# Minibinder mutants against a DUF4806 domain-containing protein

The target is a DUF4806 domain-containing protein from Cardiocondyla obscurior.

Target sequence: MCREINNRLERVETELKKLTAIMESQHKIISNILKCVQISRATTSSKPDIFPISSKEEMDTFEDADNDTYATVVNYFHYIGGFNLKEAVNLCLKESLSDAFTAEITWWGREEAKISLYDTKLTKAIYGTYI

Starting binder: DKELKRLLMMYFPAMQIFILIRAGASEEEIEEFIDESLEEIIEDSDLDDDEIEEEFKEVIIEYVEENQ

In silico complex, binder last:
């Protein structure tokens, strides 16, 4: 009796492991498909010359950019999009800002020597892509 | 656009935290940065502080997992 229950539990555990392996395999396949789509989009739409923005001077240059430059950025954000809004935001941020420069930025910019993000054309471009 | 603002307010600092981790920042530096970021997020939210903190920690973990 106890051995029969243990045998059933072992079979359930085996089936759960199989399902987990299938889900992991499906996740891998989906991730590979997403990468292929993103690579194709990047190939057909060039990354704007101003990206990644690496300094306050480069950010100010984008703030003064003409409508053609701004439209190029919005179109590029459309191309790199993502599976959902969350992924799209992450990709837009990664592509537009250098790692080193992000250290000088906060959302509100209230700390001394920090640049505000909330009021930038970059943020407006991300909004404009998805609104 | 309230959802998009919330995403930006949480995901931008999550990106900064990932960069700090990759650069070898100390646990203390990372915790301090998390606390500073939480203050900014909480300031603009009508949610409970504990709920915001829990959500932000989930965002950080998710970001790190996606970008390993």

All structures and outcomes here come from prediction, and no binding has been measured.

## Helix 1 and its neighbors

The first mutant has tryptophan in place of the binder's Phe12, histidine in place of Glu36 and tyrosine in place of Glu43. Phe12 packs against the target's Leu93, Leu97, Thr102, Ile105 and Leu117; Glu36 lies near the like-charged target Glu111, and Glu43 forms a salt bridge with target Arg110. Predicted affinity decreases from the start, and the binder's placement becomes uncertain. Crowding by tryptophan or the lost salt bridge could be responsible.

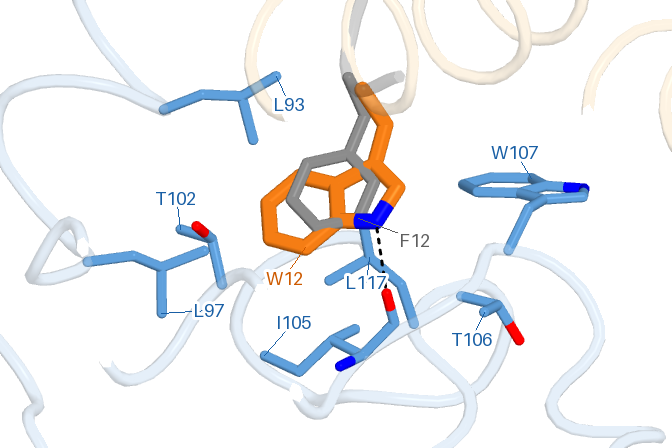
Tryptophan in place of Phe12 near target Leu93, Leu97 and Ile105, with the old side chain gray, the new orange and target residues blue. Each close-up shows one of several predicted models, with close polar atoms joined by dashes; only those that persist from model to model count as bonds in the text.

Next come valine in place of Met9, glycine in place of Glu40 and histidine in place of Asn67. Met9 touches target Trp107, Glu40 hydrogen-bonds along the target's Thr106–Trp108 loop, and Asn67 hydrogen-bonds to target Lys94. This mutant comes out behind the start in the prediction, without a reliable pose. Glycine removes side-chain hydrogen bonds and tends to loosen helices, which may contribute.

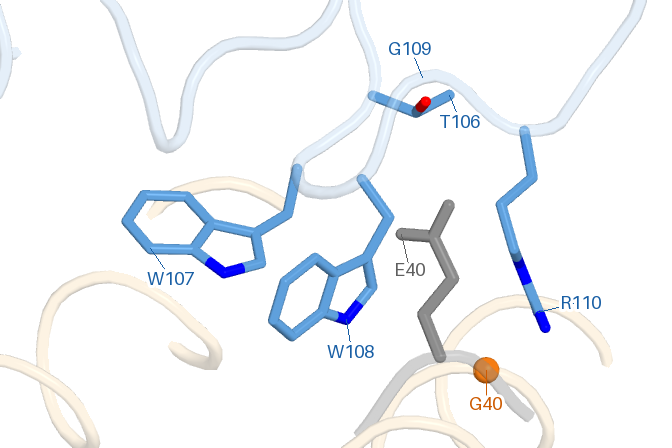
Glycine in place of Glu40, beside target Thr106, Trp107 and Trp108.

Another mutant puts lysine in place of both Met9 and Glu62, and alanine in place of Met15. Besides Met9's contact with target Trp107, this involves Glu62's salt bridge to target Lys86 and Met15's packing on target Leu93, Lys94 and Thr102. It is a poorer predicted binder than the start, with no well-defined docking. Charge repulsion and lost hydrophobic packing are both plausible causes.

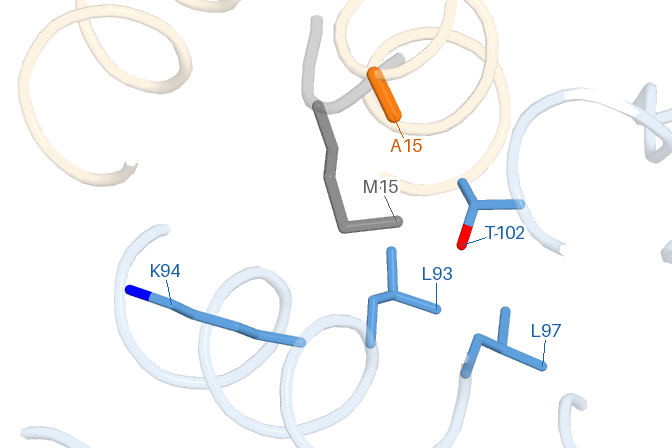
Alanine in place of Met15, near target Leu93, Lys94 and Thr102.

Methionine goes in place of Leu8, which sits among the target's Val89, Leu93, Trp107, Ile126 and Tyr127. Predicted affinity is essentially unchanged, so leucine stays. Methionine exchanges the Tyr127 contact for target Thr123 and keeps the rest, suggesting that either hydrophobic side chain fits.

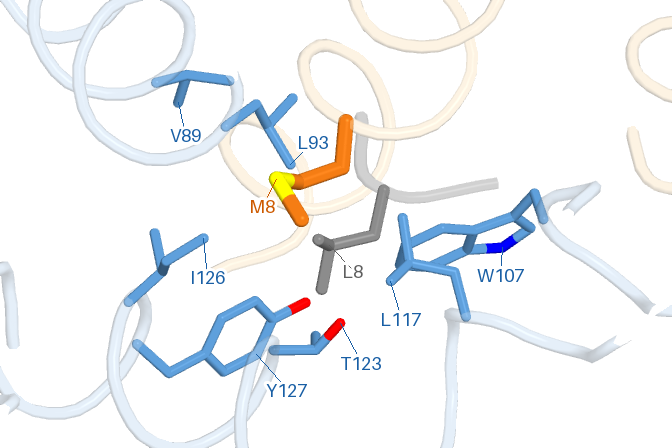
Methionine in place of Leu8, among target Val89, Leu93, Trp107 and Ile126.

## The N-terminus and the contact with Trp108

Serine in place of Asp1 alters the binder's first residue, which rests on target Ile131. The mutant scores level with the start and is not kept. Serine has no lasting target contact, so this terminal interaction seems dispensable.

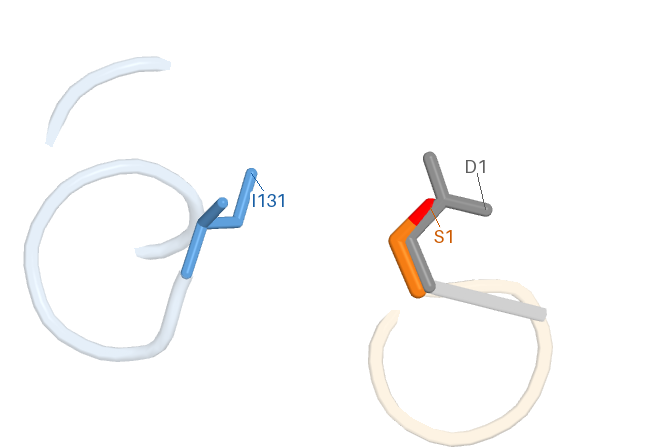
Serine in place of Asp1, near target Ile131.

On the binder's helix 2, alanine goes in place of Asp44, which packs on target Trp108. The prediction hardly moves, and the start remains the best design so far. Alanine still touches Trp108, apparently without needing the carboxylate.

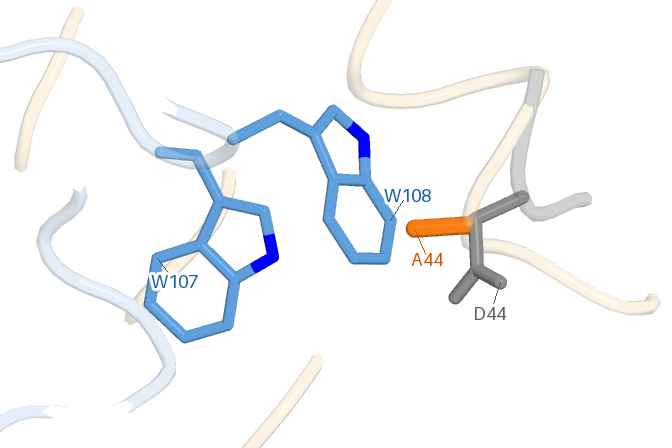
Alanine in place of Asp44, beside target Trp107 and Trp108.

The next mutant combines serine in place of Asp1 and alanine in place of Asp44 with proline in place of Lys5, a residue that leans on target Trp107. Predicted affinity increases, and all three are carried forward. Pro5 packs on target Tyr127, Ser1 stays free and Ala44 keeps its contact with target Trp108. Proline is often tolerated near the start of a helix and offers a nonpolar surface. It is a likely contributor, since the other two mutations are neutral singly, but it is never tested alone.

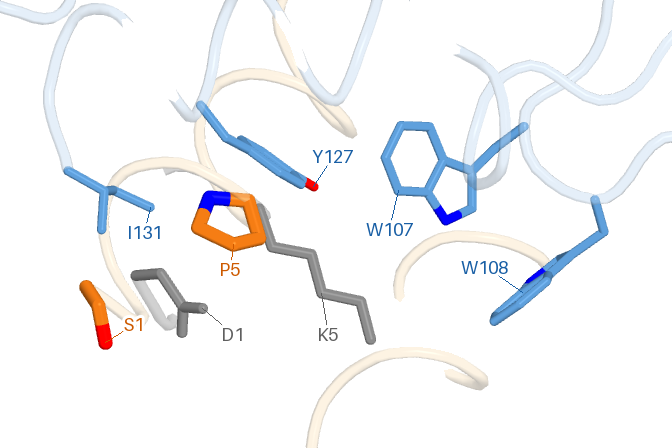
Proline in place of Lys5 and serine in place of Asp1, with target Trp107, Tyr127 and Ile131.

## The face toward Asp99 and Trp107

Aspartate in place of Pro5, leucine in place of Gln16 and lysine in place of Glu43 come together. Pro5 touches target Tyr127, Gln16 hydrogen-bonds to the backbone of target Thr102 and Ile105, and Glu43 meets target Trp108 and pairs with Arg110. The mutant scores far below the best design so far, and its pose is unresolved. Leucine cannot supply those hydrogen bonds and lysine may repel Arg110, though the effects cannot be separated.

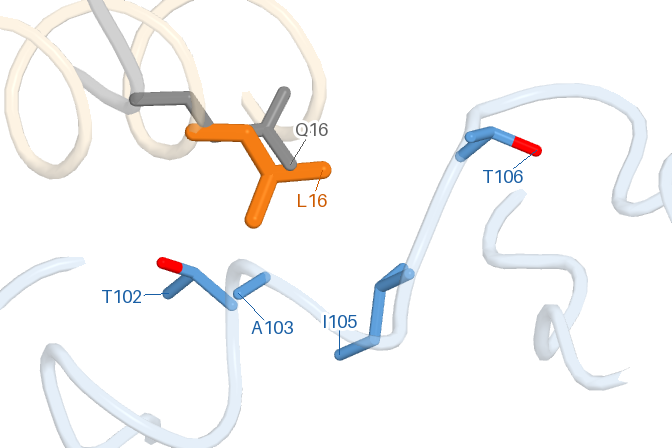
Leucine in place of Gln16, laid onto the earlier design's pose by target Thr102 and Ile105.

Phenylalanine goes in place of Pro13, a residue in the middle of helix 1 with no persistent target contact. This mutant is expected to be a much stronger binder and becomes the best design so far. Phe13 packs on target Trp107. Binder Phe12 trades target Leu93 and Leu97 for Thr106 and Trp107, while binder Leu4 gains target Tyr130 and binder Met15 loses target Lys94. The benefit probably combines aromatic packing with a more regular helix, since a mid-helix proline interrupts backbone hydrogen bonding.

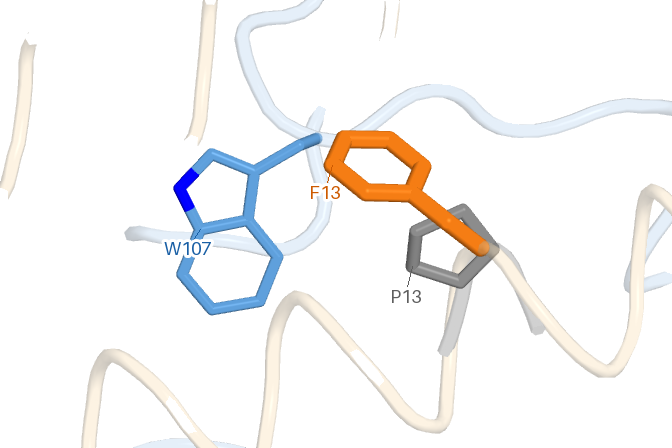
Phenylalanine in place of Pro13, with target Trp107.

Tyrosine in place of Glu3, isoleucine in place of Arg22 and leucine in place of Glu66 follow. Glu3 packs on target Leu85, while Arg22 and Glu66 only graze target Asp99 and Asn90, respectively. Predicted affinity decreases sharply, and the binder cannot be placed reliably. Such modest contacts do not explain so large a loss.

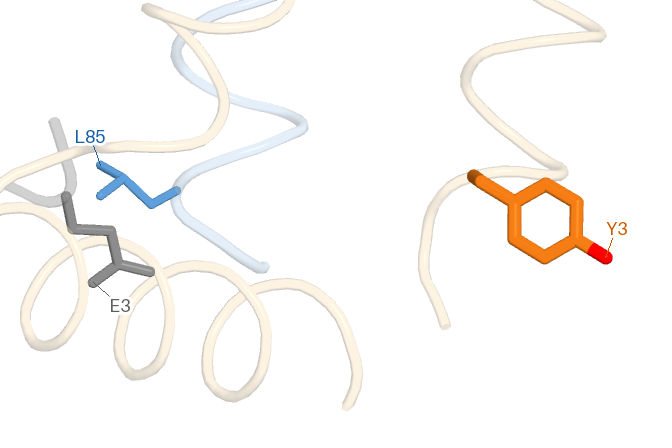
Tyrosine in place of Glu3, laid onto the earlier design's pose by target Leu85.

The next mutant has leucine in place of both Gln16 and Glu40, and aspartate in place of Glu55. Gln16 bonds to the target backbone at Thr102 and Ile105, Glu40 now just packs on target Trp108, and Glu55 forms a salt bridge with target Lys86. It comes out far behind in the prediction, with uncertain docking. Both mutants containing Leu16 fare badly, which suggests that the glutamine's hydrogen bonds matter, although neither isolates them.

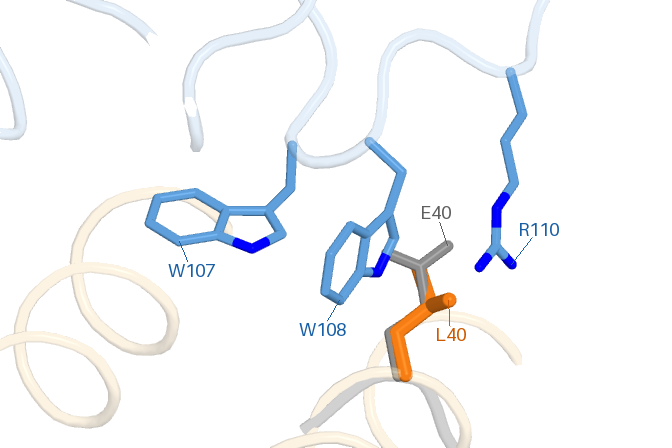
Leucine in place of Glu40, laid onto the earlier design's pose by target Trp107, Trp108 and Arg110.

Serine goes in place of Ile19, methionine in place of Leu20 and isoleucine in place of Val59. Only Ile19 has steady contacts, with target Asp99 and Thr102. The mutant is a better predicted binder, and all three mutations join the best design so far. Ser19 brushes target Asp99, Ala100 and Thr102, Ile59 brushes target Lys86, and Met20 makes no steady contact. Binder Met15 gains target Leu97 and binder Gln16 packs on target Thr102, while binder Glu40 leaves target Trp108. Helix 1 may sit more snugly, but no single mutation can be credited.

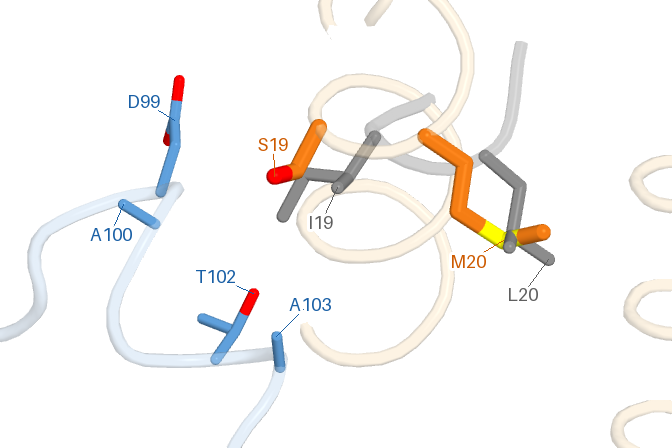
Serine in place of Ile19 and methionine in place of Leu20, near target Asp99, Ala100 and Thr102.

## Along the target helix from Leu85 to Lys94

Phenylalanine in place of both Leu7 and Tyr11 comes with glutamate in place of Ala44. Leu7 touches target Leu85 and Lys86, Tyr11 touches target Lys86, Val89 and Asn90, and Ala44 now has no regular partner. A much weaker binder is expected, and no dependable pose emerges. The ring at position 7 may be too bulky, or the tyrosine hydroxyl may suit the polar target residues nearby.

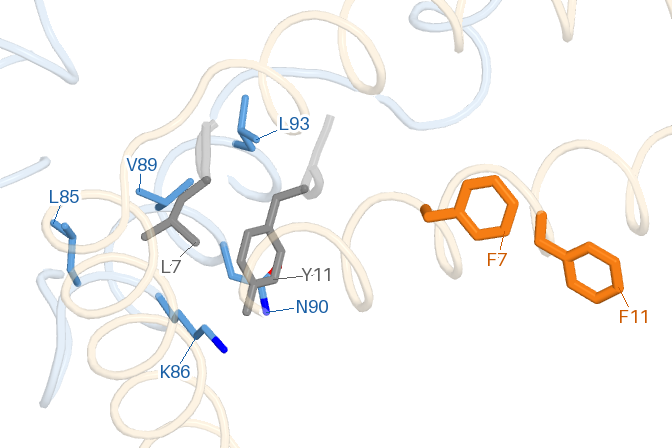
Phenylalanine in place of Tyr11 and Leu7, laid onto the earlier design's pose by target Leu85, Lys86 and Asn90.

Methionine goes in place of both Pro5 and Leu8, and valine in place of Ser19. Pro5 and Leu8 share target Tyr127, Leu8 also fills the patch around target Val89, Leu93 and Trp107, and Ser19 lightly touches the target around Asp99. Predicted affinity holds steady, and nothing is adopted. Both methionines touch Trp107 but not Tyr127, and Val19 packs on Asp99. Binder Leu7 and Met9 gain target Val89 and Trp108, respectively, while binder Tyr63 loses target Asn90, so gains and losses may cancel.

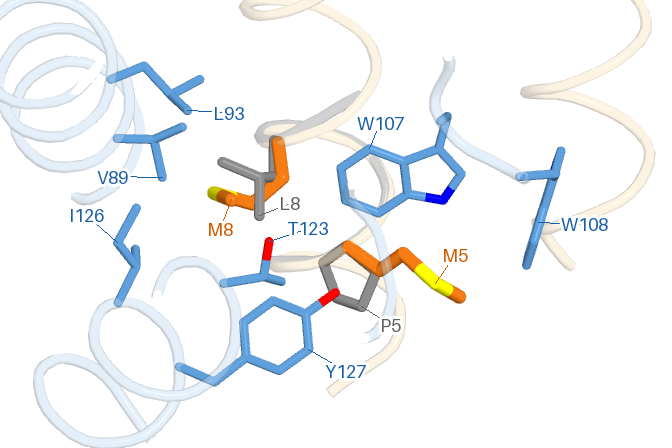
Methionine in place of Leu8 and Pro5, with target Val89, Trp107 and Tyr127.

Isoleucine in place of Val64 changes a helix 3 residue with no steady target contact. The mutant ties with the best design so far in the prediction and is set aside. Isoleucine also stays clear of the target, consistent with the lack of effect.

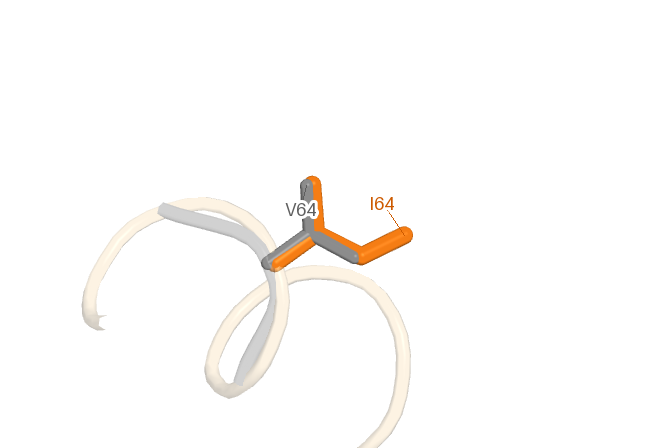
Isoleucine in place of Val64, with no target residue close enough to draw.

## The aromatic contacts and the interface rim

Arginine goes in place of Phe12, which packs on target Thr102, Ile105, Thr106, Trp107 and Leu117. This mutation alone causes a large decrease in predicted affinity and leaves the pose undetermined. A charged side chain is probably costly to bury in this largely nonpolar pocket.

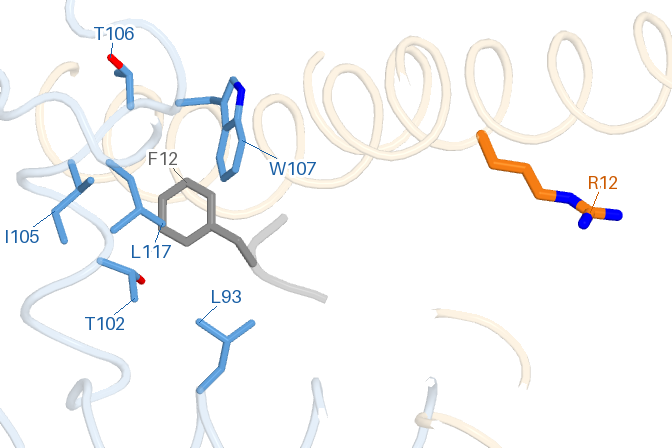
Arginine in place of Phe12, laid onto the earlier design's pose among target Ile105, Trp107 and Leu117.

Arginine in place of Tyr11 removes the ring lying against target Lys86, Val89 and Asn90. The mutant is a far poorer predicted binder. Arg11 touches only target Asn90 and Leu93. Binder Met15 loses target Leu97 and binder Tyr63 loses target Asn90 and Lys94, although binder Glu40 and Glu62 regain target Trp108 and Lys86, respectively. Arginine likely packs less well here and adds positive charge near two target lysines.

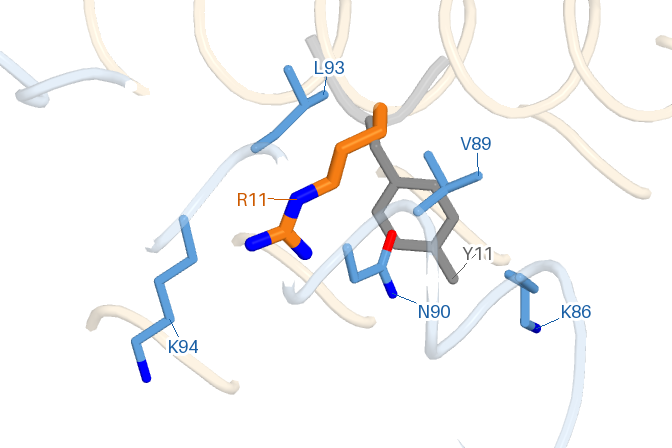
Arginine in place of Tyr11, near target Lys86, Val89, Asn90 and Leu93.

Isoleucine goes in place of both Phe18 and Ala44, and glutamine in place of Glu55. Phe18 skims target Asp99, Ala44 has no steady contact, and Glu55 pairs with target Lys86. The mutant scores below the best design so far. Ile18 still skims Asp99 and Ile44 reaches target Trp108, but Gln55 leaves Lys86 and binder Asn67 loses its hydrogen bond to target Lys94. The lost polar interactions may outweigh the added packing.

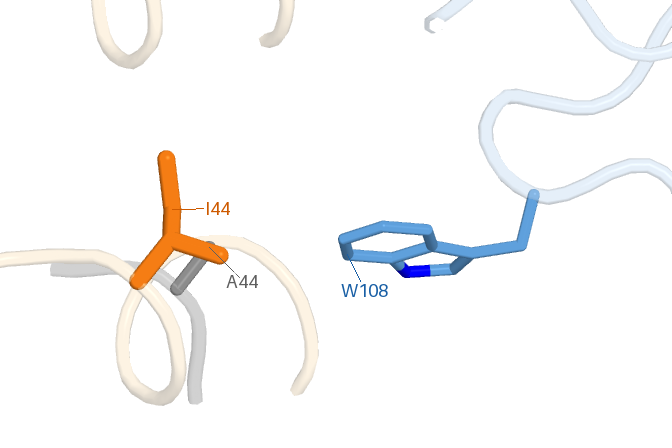
Isoleucine in place of Ala44, beside target Trp108.

## What the target wants

The best design overall, expected to bind much more strongly than the start and with a confidently predicted interface, carries the mutations to Ser1, Pro5, Phe13, Ser19, Met20, Ala44 and Ile59.

Final binder: SKELPRLLMMYFFAMQIFSMIRAGASEEEIEEFIDESLEEIIEASDLDDDEIEEEFKEIIIEYVEENQ

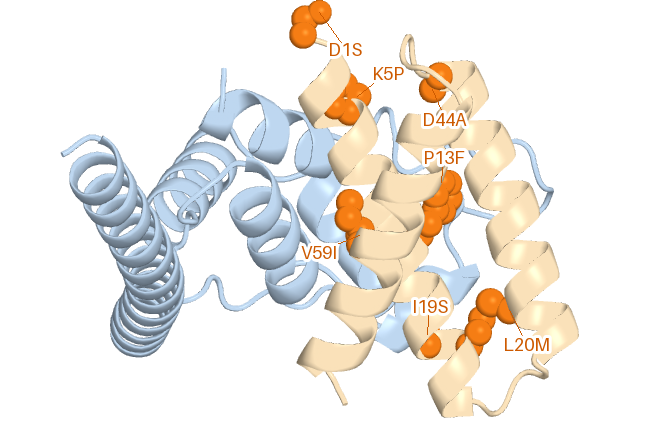
The final complex, with the target pale blue, the binder pale orange and side chains that differ from the start as orange spheres.

The predictions favor an interface carried by the binder's helix 1, with no proline in its middle. Leu4, Pro5, Leu7, Leu8 and Met15 cover the target's nonpolar surface, including Leu85, Val89, Leu93 and Tyr127, and methionine serves about as well at position 8. Binder Met9, Phe12 and Phe13 gather around target Trp107, with phenylalanine favored at 12 and 13. Tyrosine is the best residue tried at position 11, against target Lys86, Val89 and Asn90.

Around this core, the predictions favor keeping polar partners, though the evidence comes from combined mutations: binder Gln16 for the target backbone at Thr102 and Ile105, Arg22 for target Asp99, Glu55 for target Lys86, and Asn67 for target Lys94. Binder positions 1 and 64 appear tolerant. The clearest thing to avoid is arginine at position 11 or 12, and more tentatively, leucine at 16 or the loss of acidic partners for target Lys86.